Engineer: The target is a pyridoxamine 5'-phosphate oxidase N-terminal domain-containing protein from the Terrabacteria group.

Target sequence: MAELSAEVRALLGARNMAHVATLMPDGSPHVSPVWIAVEGDRLAIFSARENRKVANLRRDGRVAVSVCDEHNPYRSVVVRGRVVEELQGDEAVEIMDRMSNRYVGTDFPMRSAIVSLIEPERVHLQDLPFHHPSDTGT

Starting minibinder: MNRFEIMSADELRREIARLQDKAQRIADFWEYDDSAGGDENDRAFTELLYTMEDILEALRVLAAQ

Modelled complex:
């Protein structure tokens, strides 16, 4: 298990959109945007119902996650890891609603959740000394 | 300036109601898809996440008026 530094925890525990990669049955990649949280020493993602990513992770728990700081695209964290636990029922709903409240200030509108708990195996924080020119907008 | 910041309070209230209804419709009509093309369920989930974020932003702008 790789450790999550305070800086990594802060970026993963903010309101940044994450992108999660999973493996299709033929080994090809699947990627989709998700909300993400740190739960103890693990990462959590959720789906309200079974979908492609949940099916992929049930078959092959290998996962990668990329999160960029929404205010600085040159600050990011990449995690490679494995789903080690899947939660359903009340505990999963509590995690979903906690995450929903952090991102959007209210419980999620669905009352069921499937939570995947990811054990980080490799963690890389990138903080490049560049700035995106379009951020001078207005 | 996002699209909510140019709306009047009445326009924002109507838009918030529309977005809340949209989010509920997605939640109510979510279809499970376990085929090789199960991407529709992933897309519906992502659309719900973004709709929830829009609702928050619209509420924030309304409260600032």
């Amino acid at each position: 298990m790789a450790e999550l530094s305070a800086e990594v925890r802060a970026l993963l525990g903010a309101r940044n959109m994450a992108h999660v990669a999973t493996l299709m049955p033929d080994g090809s990649p699947h990627v989709s945007p998700v909300w993400i949280a740190v739960e103890g020493d693990r990462l959590a993602i959720f789906s309200a119902r079974e979908n492609r990513k949940v099916a992929n992770l049930r078959r092959d728990g290998r996962v990668a996650v990329s999160v960029c700081d929404e205010h600085n695209p040159y600050r990011s964290v990449v995690v490679r890891g494995r789903v080690v636990e899947e939660l359903q029922g009340d505990e999963a709903v509590e995690i979903m609603d906690r995450m929903s409240n952090r991102y959007v200030g209210t419980d999620f509108p669905m009352r069921s959740a499937i939570v995947s708990l990811i054990e980080p195996e490799r963690v890389h924080l990138q903080d490049l000394p560049f700035h995106h020119p379009s951020d001078t907008g207005t | 300036m996002n699209r909510f910041e140019i709306m009047s309070a009445d326009e924002l209230r109507r838009e918030i109601a529309r977005l809340q209804d949209k989010a509920q419709r997605i939640a109510d009509f979510w279809e499970y898809d376990d085929s090789a093309g199960g991407d529709e369920n992933d897309r519906a989930f992502t659309e719900l996440l973004y709709t929830m974020e829009d609702i928050l932003e619209a509420l924030r702008v309304l409260a600032a008026q």

Analyst: All structures and binding outcomes here are computed, not measured.

Engineer: What does F to L at position 45 of the binder do?

Analyst: It ranks far worse than the start. F45, on the binder's second helix, rests against target F46, S47 and F108, whereas the leucine variant cannot be placed reliably. Leucine is also hydrophobic, so the ring's size and flat shape probably matter.

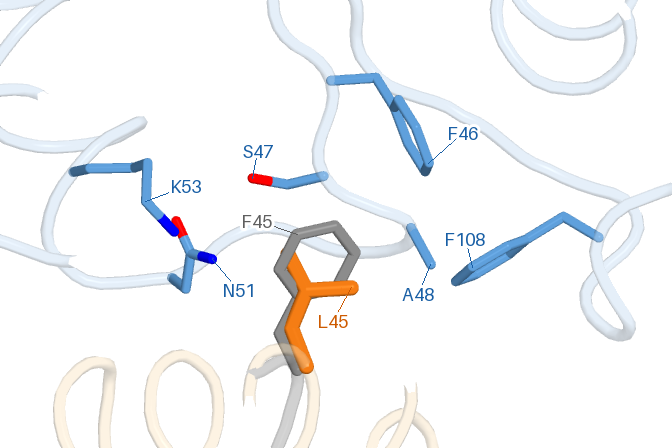
F to L at position 45 is overlaid on the earlier pose, with the old side chain gray, the new one orange and target residues, including F46, S47 and F108, blue. Only one of the repeated predictions is pictured each time, with dashes for its possible hydrogen bonds; the text counts only contacts that most of the models share.

Engineer: And L to Y at position 49, a turn along that helix?

Analyst: That mutation is computed to be unfavorable. Binder L49 sits against target V34, W35 and F108, and with tyrosine the binding arrangement becomes uncertain. This hydrophobic patch may lack room for an aromatic ring.

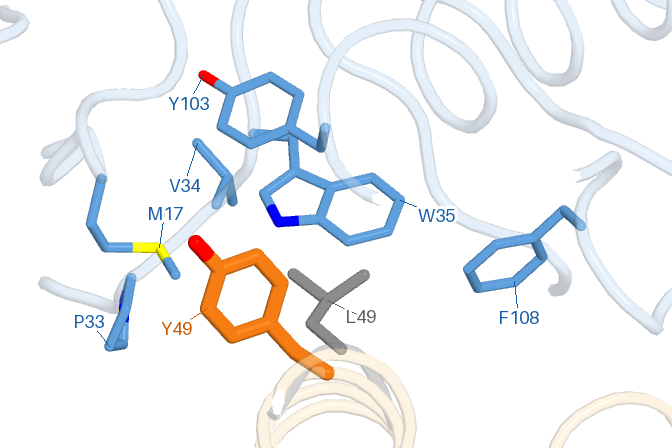
L to Y at position 49 is overlaid on the earlier pose beside target V34, W35 and F108.

Engineer: How does N to Y at position 41 fare?

Analyst: It is predicted to weaken binding greatly. N41, early in the binder's second helix, touches target N51. The tyrosine variant has no dependable pose, perhaps because a rigid ring fits poorly against this polar loop.

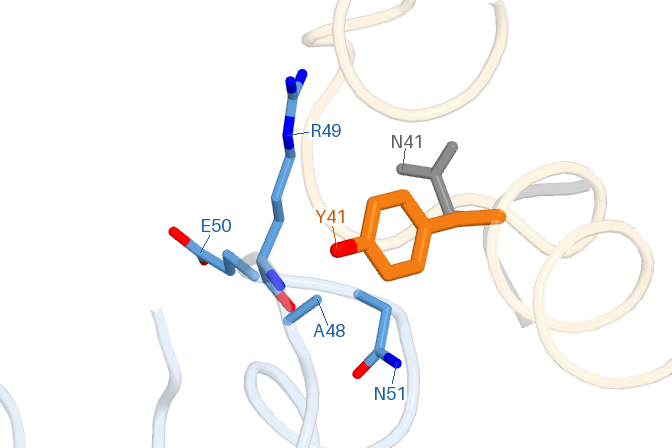
N to Y at position 41 appears with target R49, E50 and N51.

Engineer: What about N to R at position 41?

Analyst: This variant ranks far better and becomes the incumbent. Arginine keeps the contact with target N51 and also lies against target R49, despite their like charges. Binder W30 stops packing against that arginine, while binder E31 gains a backbone hydrogen bond to it, and binder D42 gains a hydrogen bond to the backbone of target K53. A long, flexible polar side chain may follow the loop better than asparagine or tyrosine.

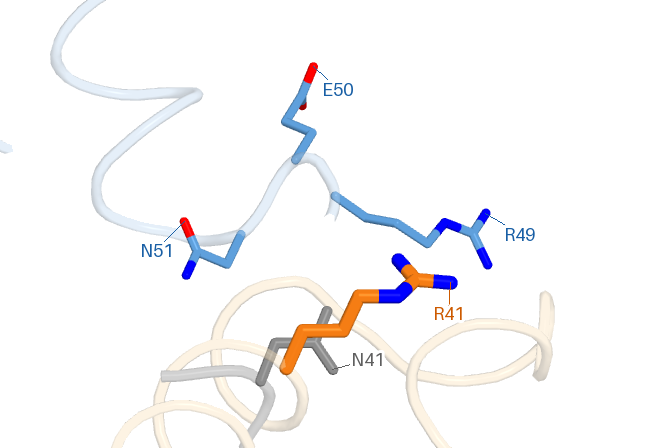
N to R at position 41 is shown beside target R49, E50 and N51.

Engineer: With R41 in the binder, what comes of F to L at position 45?

Analyst: It is predicted to destabilize the complex severely. The ring's contacts with target F46, S47 and F108 again give way to an uncertain placement, so the gain at position 41 does not appear to make phenylalanine dispensable.

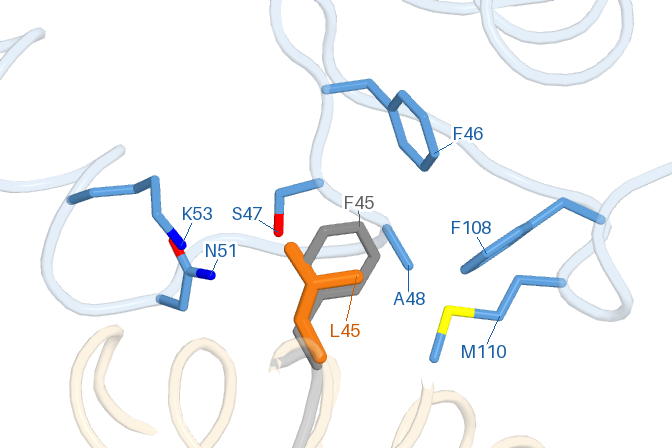
F to L at position 45 is superimposed on the earlier pose near target F46, S47, F108 and M110.

Engineer: How about L to N at position 48?

Analyst: The result is computed to be highly unfavorable. L48, on the binder's second helix, covers target F108 and P109, and the variant has no clear docking position. A small polar amide is probably a poor partner for those nonpolar rings.

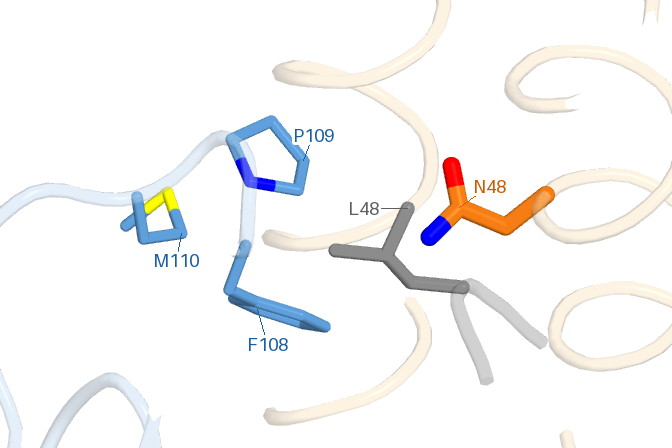
L to N at position 48 appears with target F108, P109 and M110.

Engineer: What happens with L to A at position 56?

Analyst: It ranks better, so A56 joins R41 in the incumbent. Both leucine and alanine touch target V104 from farther along the second helix. A methyl group seems sufficient here, though the unchanged contact does not explain the gain.

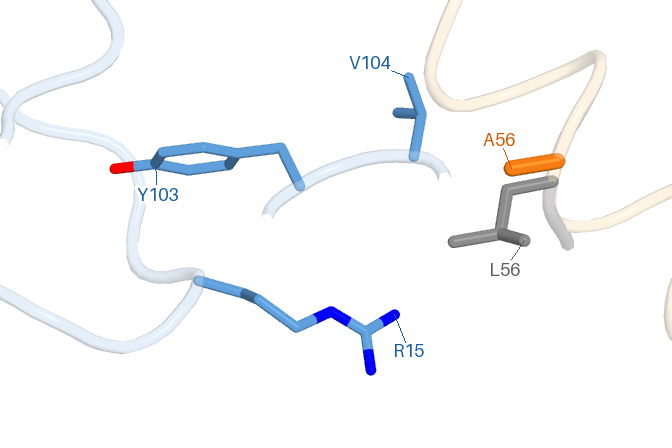
L to A at position 56 is drawn with target Y103 and V104.

Engineer: On the first helix, what does W to L at position 30 do?

Analyst: It is predicted to strengthen binding and is carried forward. In the incumbent, W30 touches target A48, N51 and M110 and makes a backbone hydrogen bond to target R49. Leucine keeps only the A48 contact. Binder D33 gains a backbone hydrogen bond to target R49, while binder E53 loses its packing against target W35. The smaller side chain may let the adjoining binder loop settle differently.

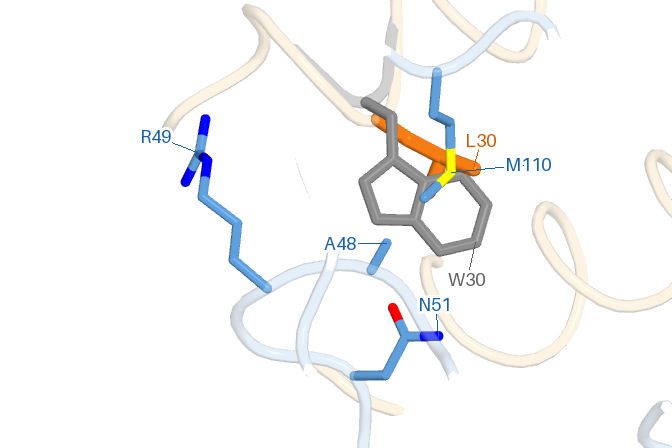
W to L at position 30 is shown among target A48, R49, N51 and M110.

Engineer: And D to V at position 34, in that loop?

Analyst: The ranking is about the same, and the incumbent stays. Binder D34 forms a salt bridge with target R49, whereas valine makes no lasting contact, and binder D33 loses its backbone bond to that arginine too. These interactions may add little, as is common when water competes for polar groups.

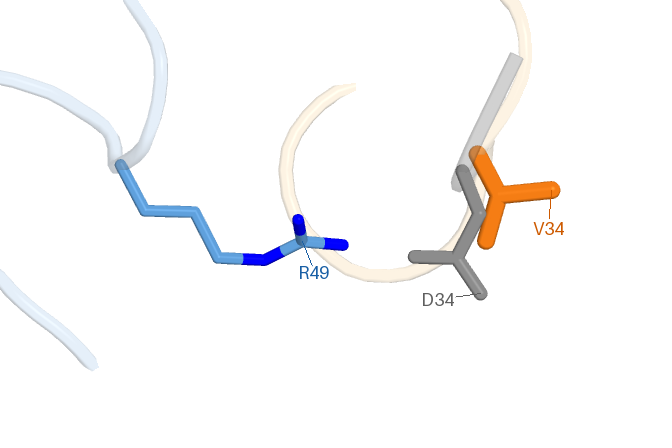
D to V at position 34 appears beside target R49.

Engineer: Where does L to F at position 49 land?

Analyst: It ranks far worse. Leucine's contacts with target V34, W35 and F108 vanish, and phenylalanine finds no consistent partner. Since tyrosine also loses here, ring bulk or shape is a likelier problem than tyrosine's hydroxyl.

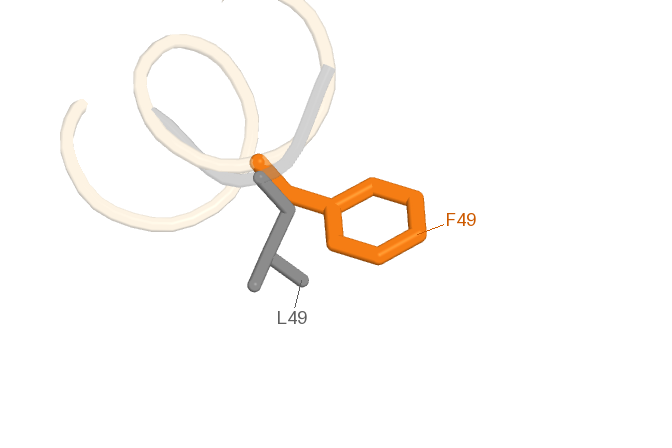
L to F at position 49 is shown with the old binder overlaid on the new pose and no target residue near enough to draw.

Engineer: What about L to M at position 30?

Analyst: It is computed to be roughly neutral, so leucine stays. Methionine retains the contact with target A48 and reaches target M110. Binder R41 gains a hydrogen bond to target N51, while binder D42 loses its own and gains packing against target K53. These exchanges may simply balance out.

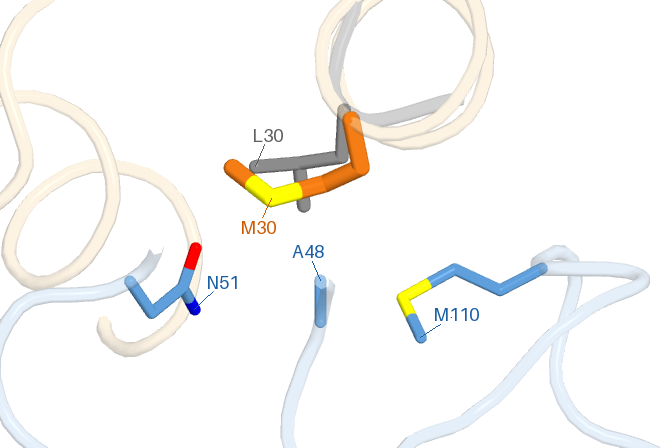
L to M at position 30 is drawn with target A48, N51 and M110.

Engineer: How does F to V at position 45 compare?

Analyst: Binding is predicted to weaken sharply. The incumbent's F45 nestles against target F46, S47, F108 and M110, while valine holds no stable contact. As with leucine, a smaller aliphatic group apparently cannot replace the ring, and valine is also less suited to a helix.

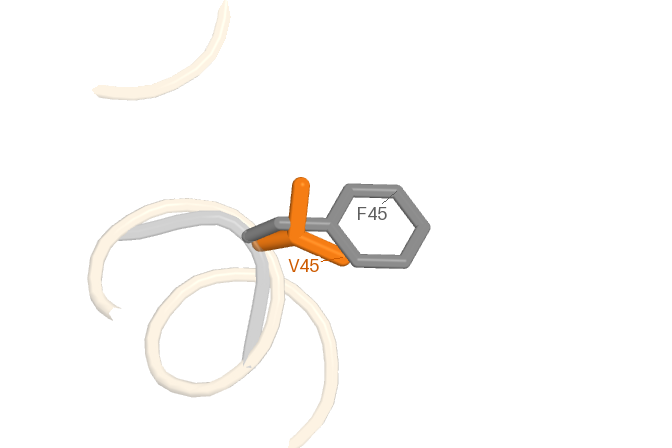
F to V at position 45 is shown with the old binder superimposed on the new pose and no target residue within drawing range.

Engineer: And L to K at position 48?

Analyst: That is predicted to destabilize the complex greatly. Binder L48 now lies against target F108, P109 and M110, and the lysine variant has no trustworthy placement. Together with the asparagine result, this suggests the patch needs a nonpolar partner.

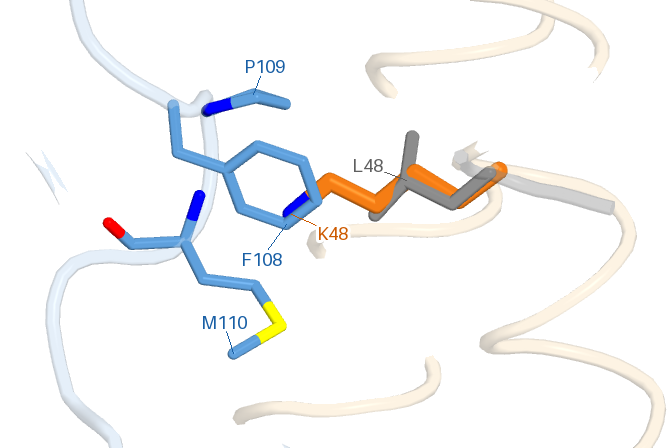
L to K at position 48 is overlaid on the earlier pose by target F108, P109 and M110.

Engineer: What does E to I at position 53 change?

Analyst: The variant ranks about level with the incumbent and is not kept. E53, on the binder's second helix, hydrogen bonds to target W35, while isoleucine only grazes target M17, W35 and V104. That hydrogen bond therefore looks dispensable.

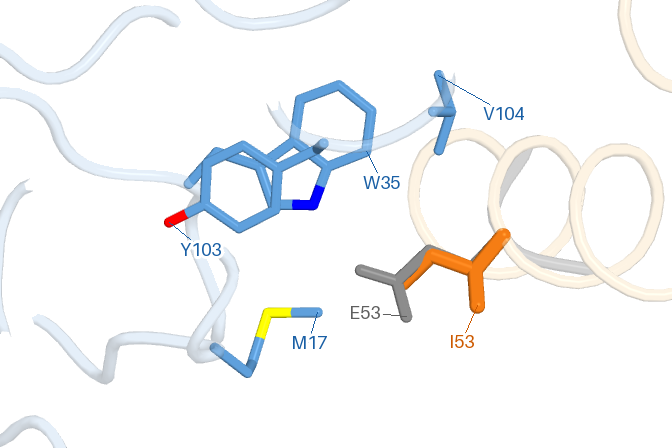
E to I at position 53 appears with target M17, W35 and V104.

Engineer: What about E to F at position 53?

Analyst: Predicted binding is essentially unchanged, so glutamate remains. Phenylalanine trades the hydrogen bond for packing against target M17, W35, Y103 and V104. The broader contact brings no evident advantage, and the contacts alone do not say why.

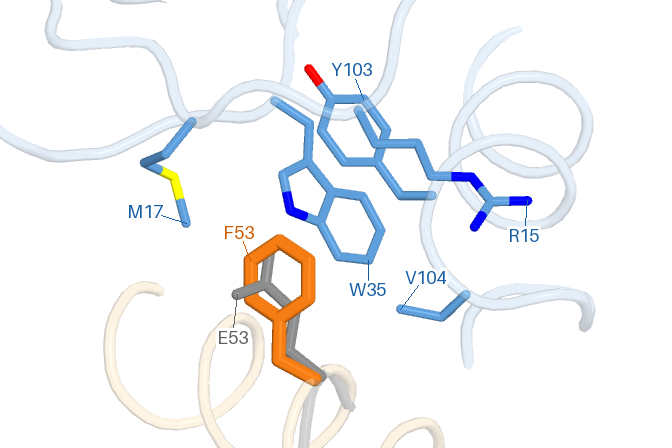
E to F at position 53 is shown among target M17, W35, Y103 and V104.

Engineer: How does D to A at position 39 turn out?

Analyst: It is computed to be very unfavorable. D39, near the start of the binder's second helix, forms a salt bridge with target R52. Alanine cannot pair with that charge, and the variant's pose is unresolved. This bridge seems to matter much more than the one from binder D34.

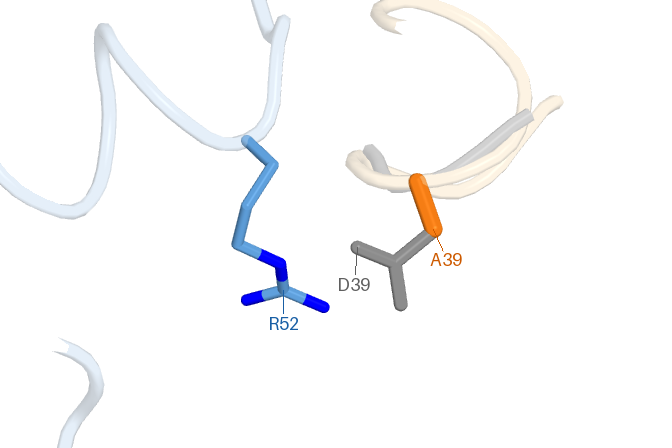
D to A at position 39 is overlaid on the earlier pose next to target R52.

Engineer: And D to K at position 42?

Analyst: It ranks far worse. From the second helix, binder D42 hydrogen bonds to target H30 and N51 and to the backbone of target R52 and K53. It also packs against that stretch and forms a salt bridge with K53. The lysine variant cannot be positioned with confidence, probably because it removes the hydrogen bond acceptors and brings a positive charge to an already positive site.

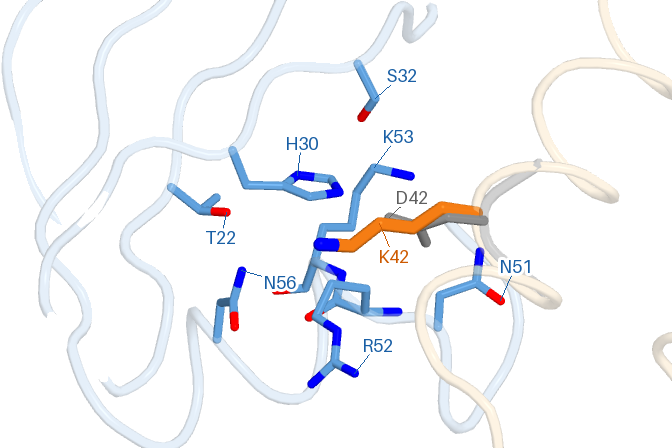
D to K at position 42 is superimposed on the earlier pose among target H30, N51, R52 and K53.

Engineer: Which design is best overall?

Analyst: The one combining N to R at position 41, L to A at position 56 and W to L at position 30. It ranks far better than the start, and its interface is predicted with confidence.

Final sequence: MNRFEIMSADELRREIARLQDKAQRIADFLEYDDSAGGDERDRAFTELLYTMEDIAEALRVLAAQ

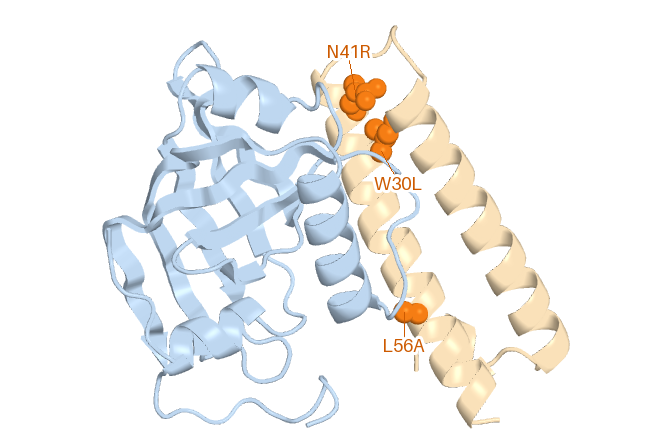
The whole final complex shows the target in pale blue and the binder in pale orange, with side chains that differ from the start as orange spheres.

Engineer: What does this target want from a binder?

Analyst: The predictions favor a helix with an acidic beginning followed by a closely fitted hydrophobic face. Binder D39 and D42 meet target R52 and K53. Binder F45, L48 and L49 surround target F108, with an aromatic ring preferred at 45 and leucines at the other two. Arginine is favored at binder position 41, along the target loop from R49 to N51. Less bulk is favored at two other binder positions, with leucine or methionine at 30 and alanine at 56, while 34 and 53 tolerate the replacements tried.

The predictions argue against removing the binder's charge at 39 or reversing it at 42, and against tyrosine at 41, smaller aliphatic residues at 45, polar or charged residues at 48 and aromatic rings at 49.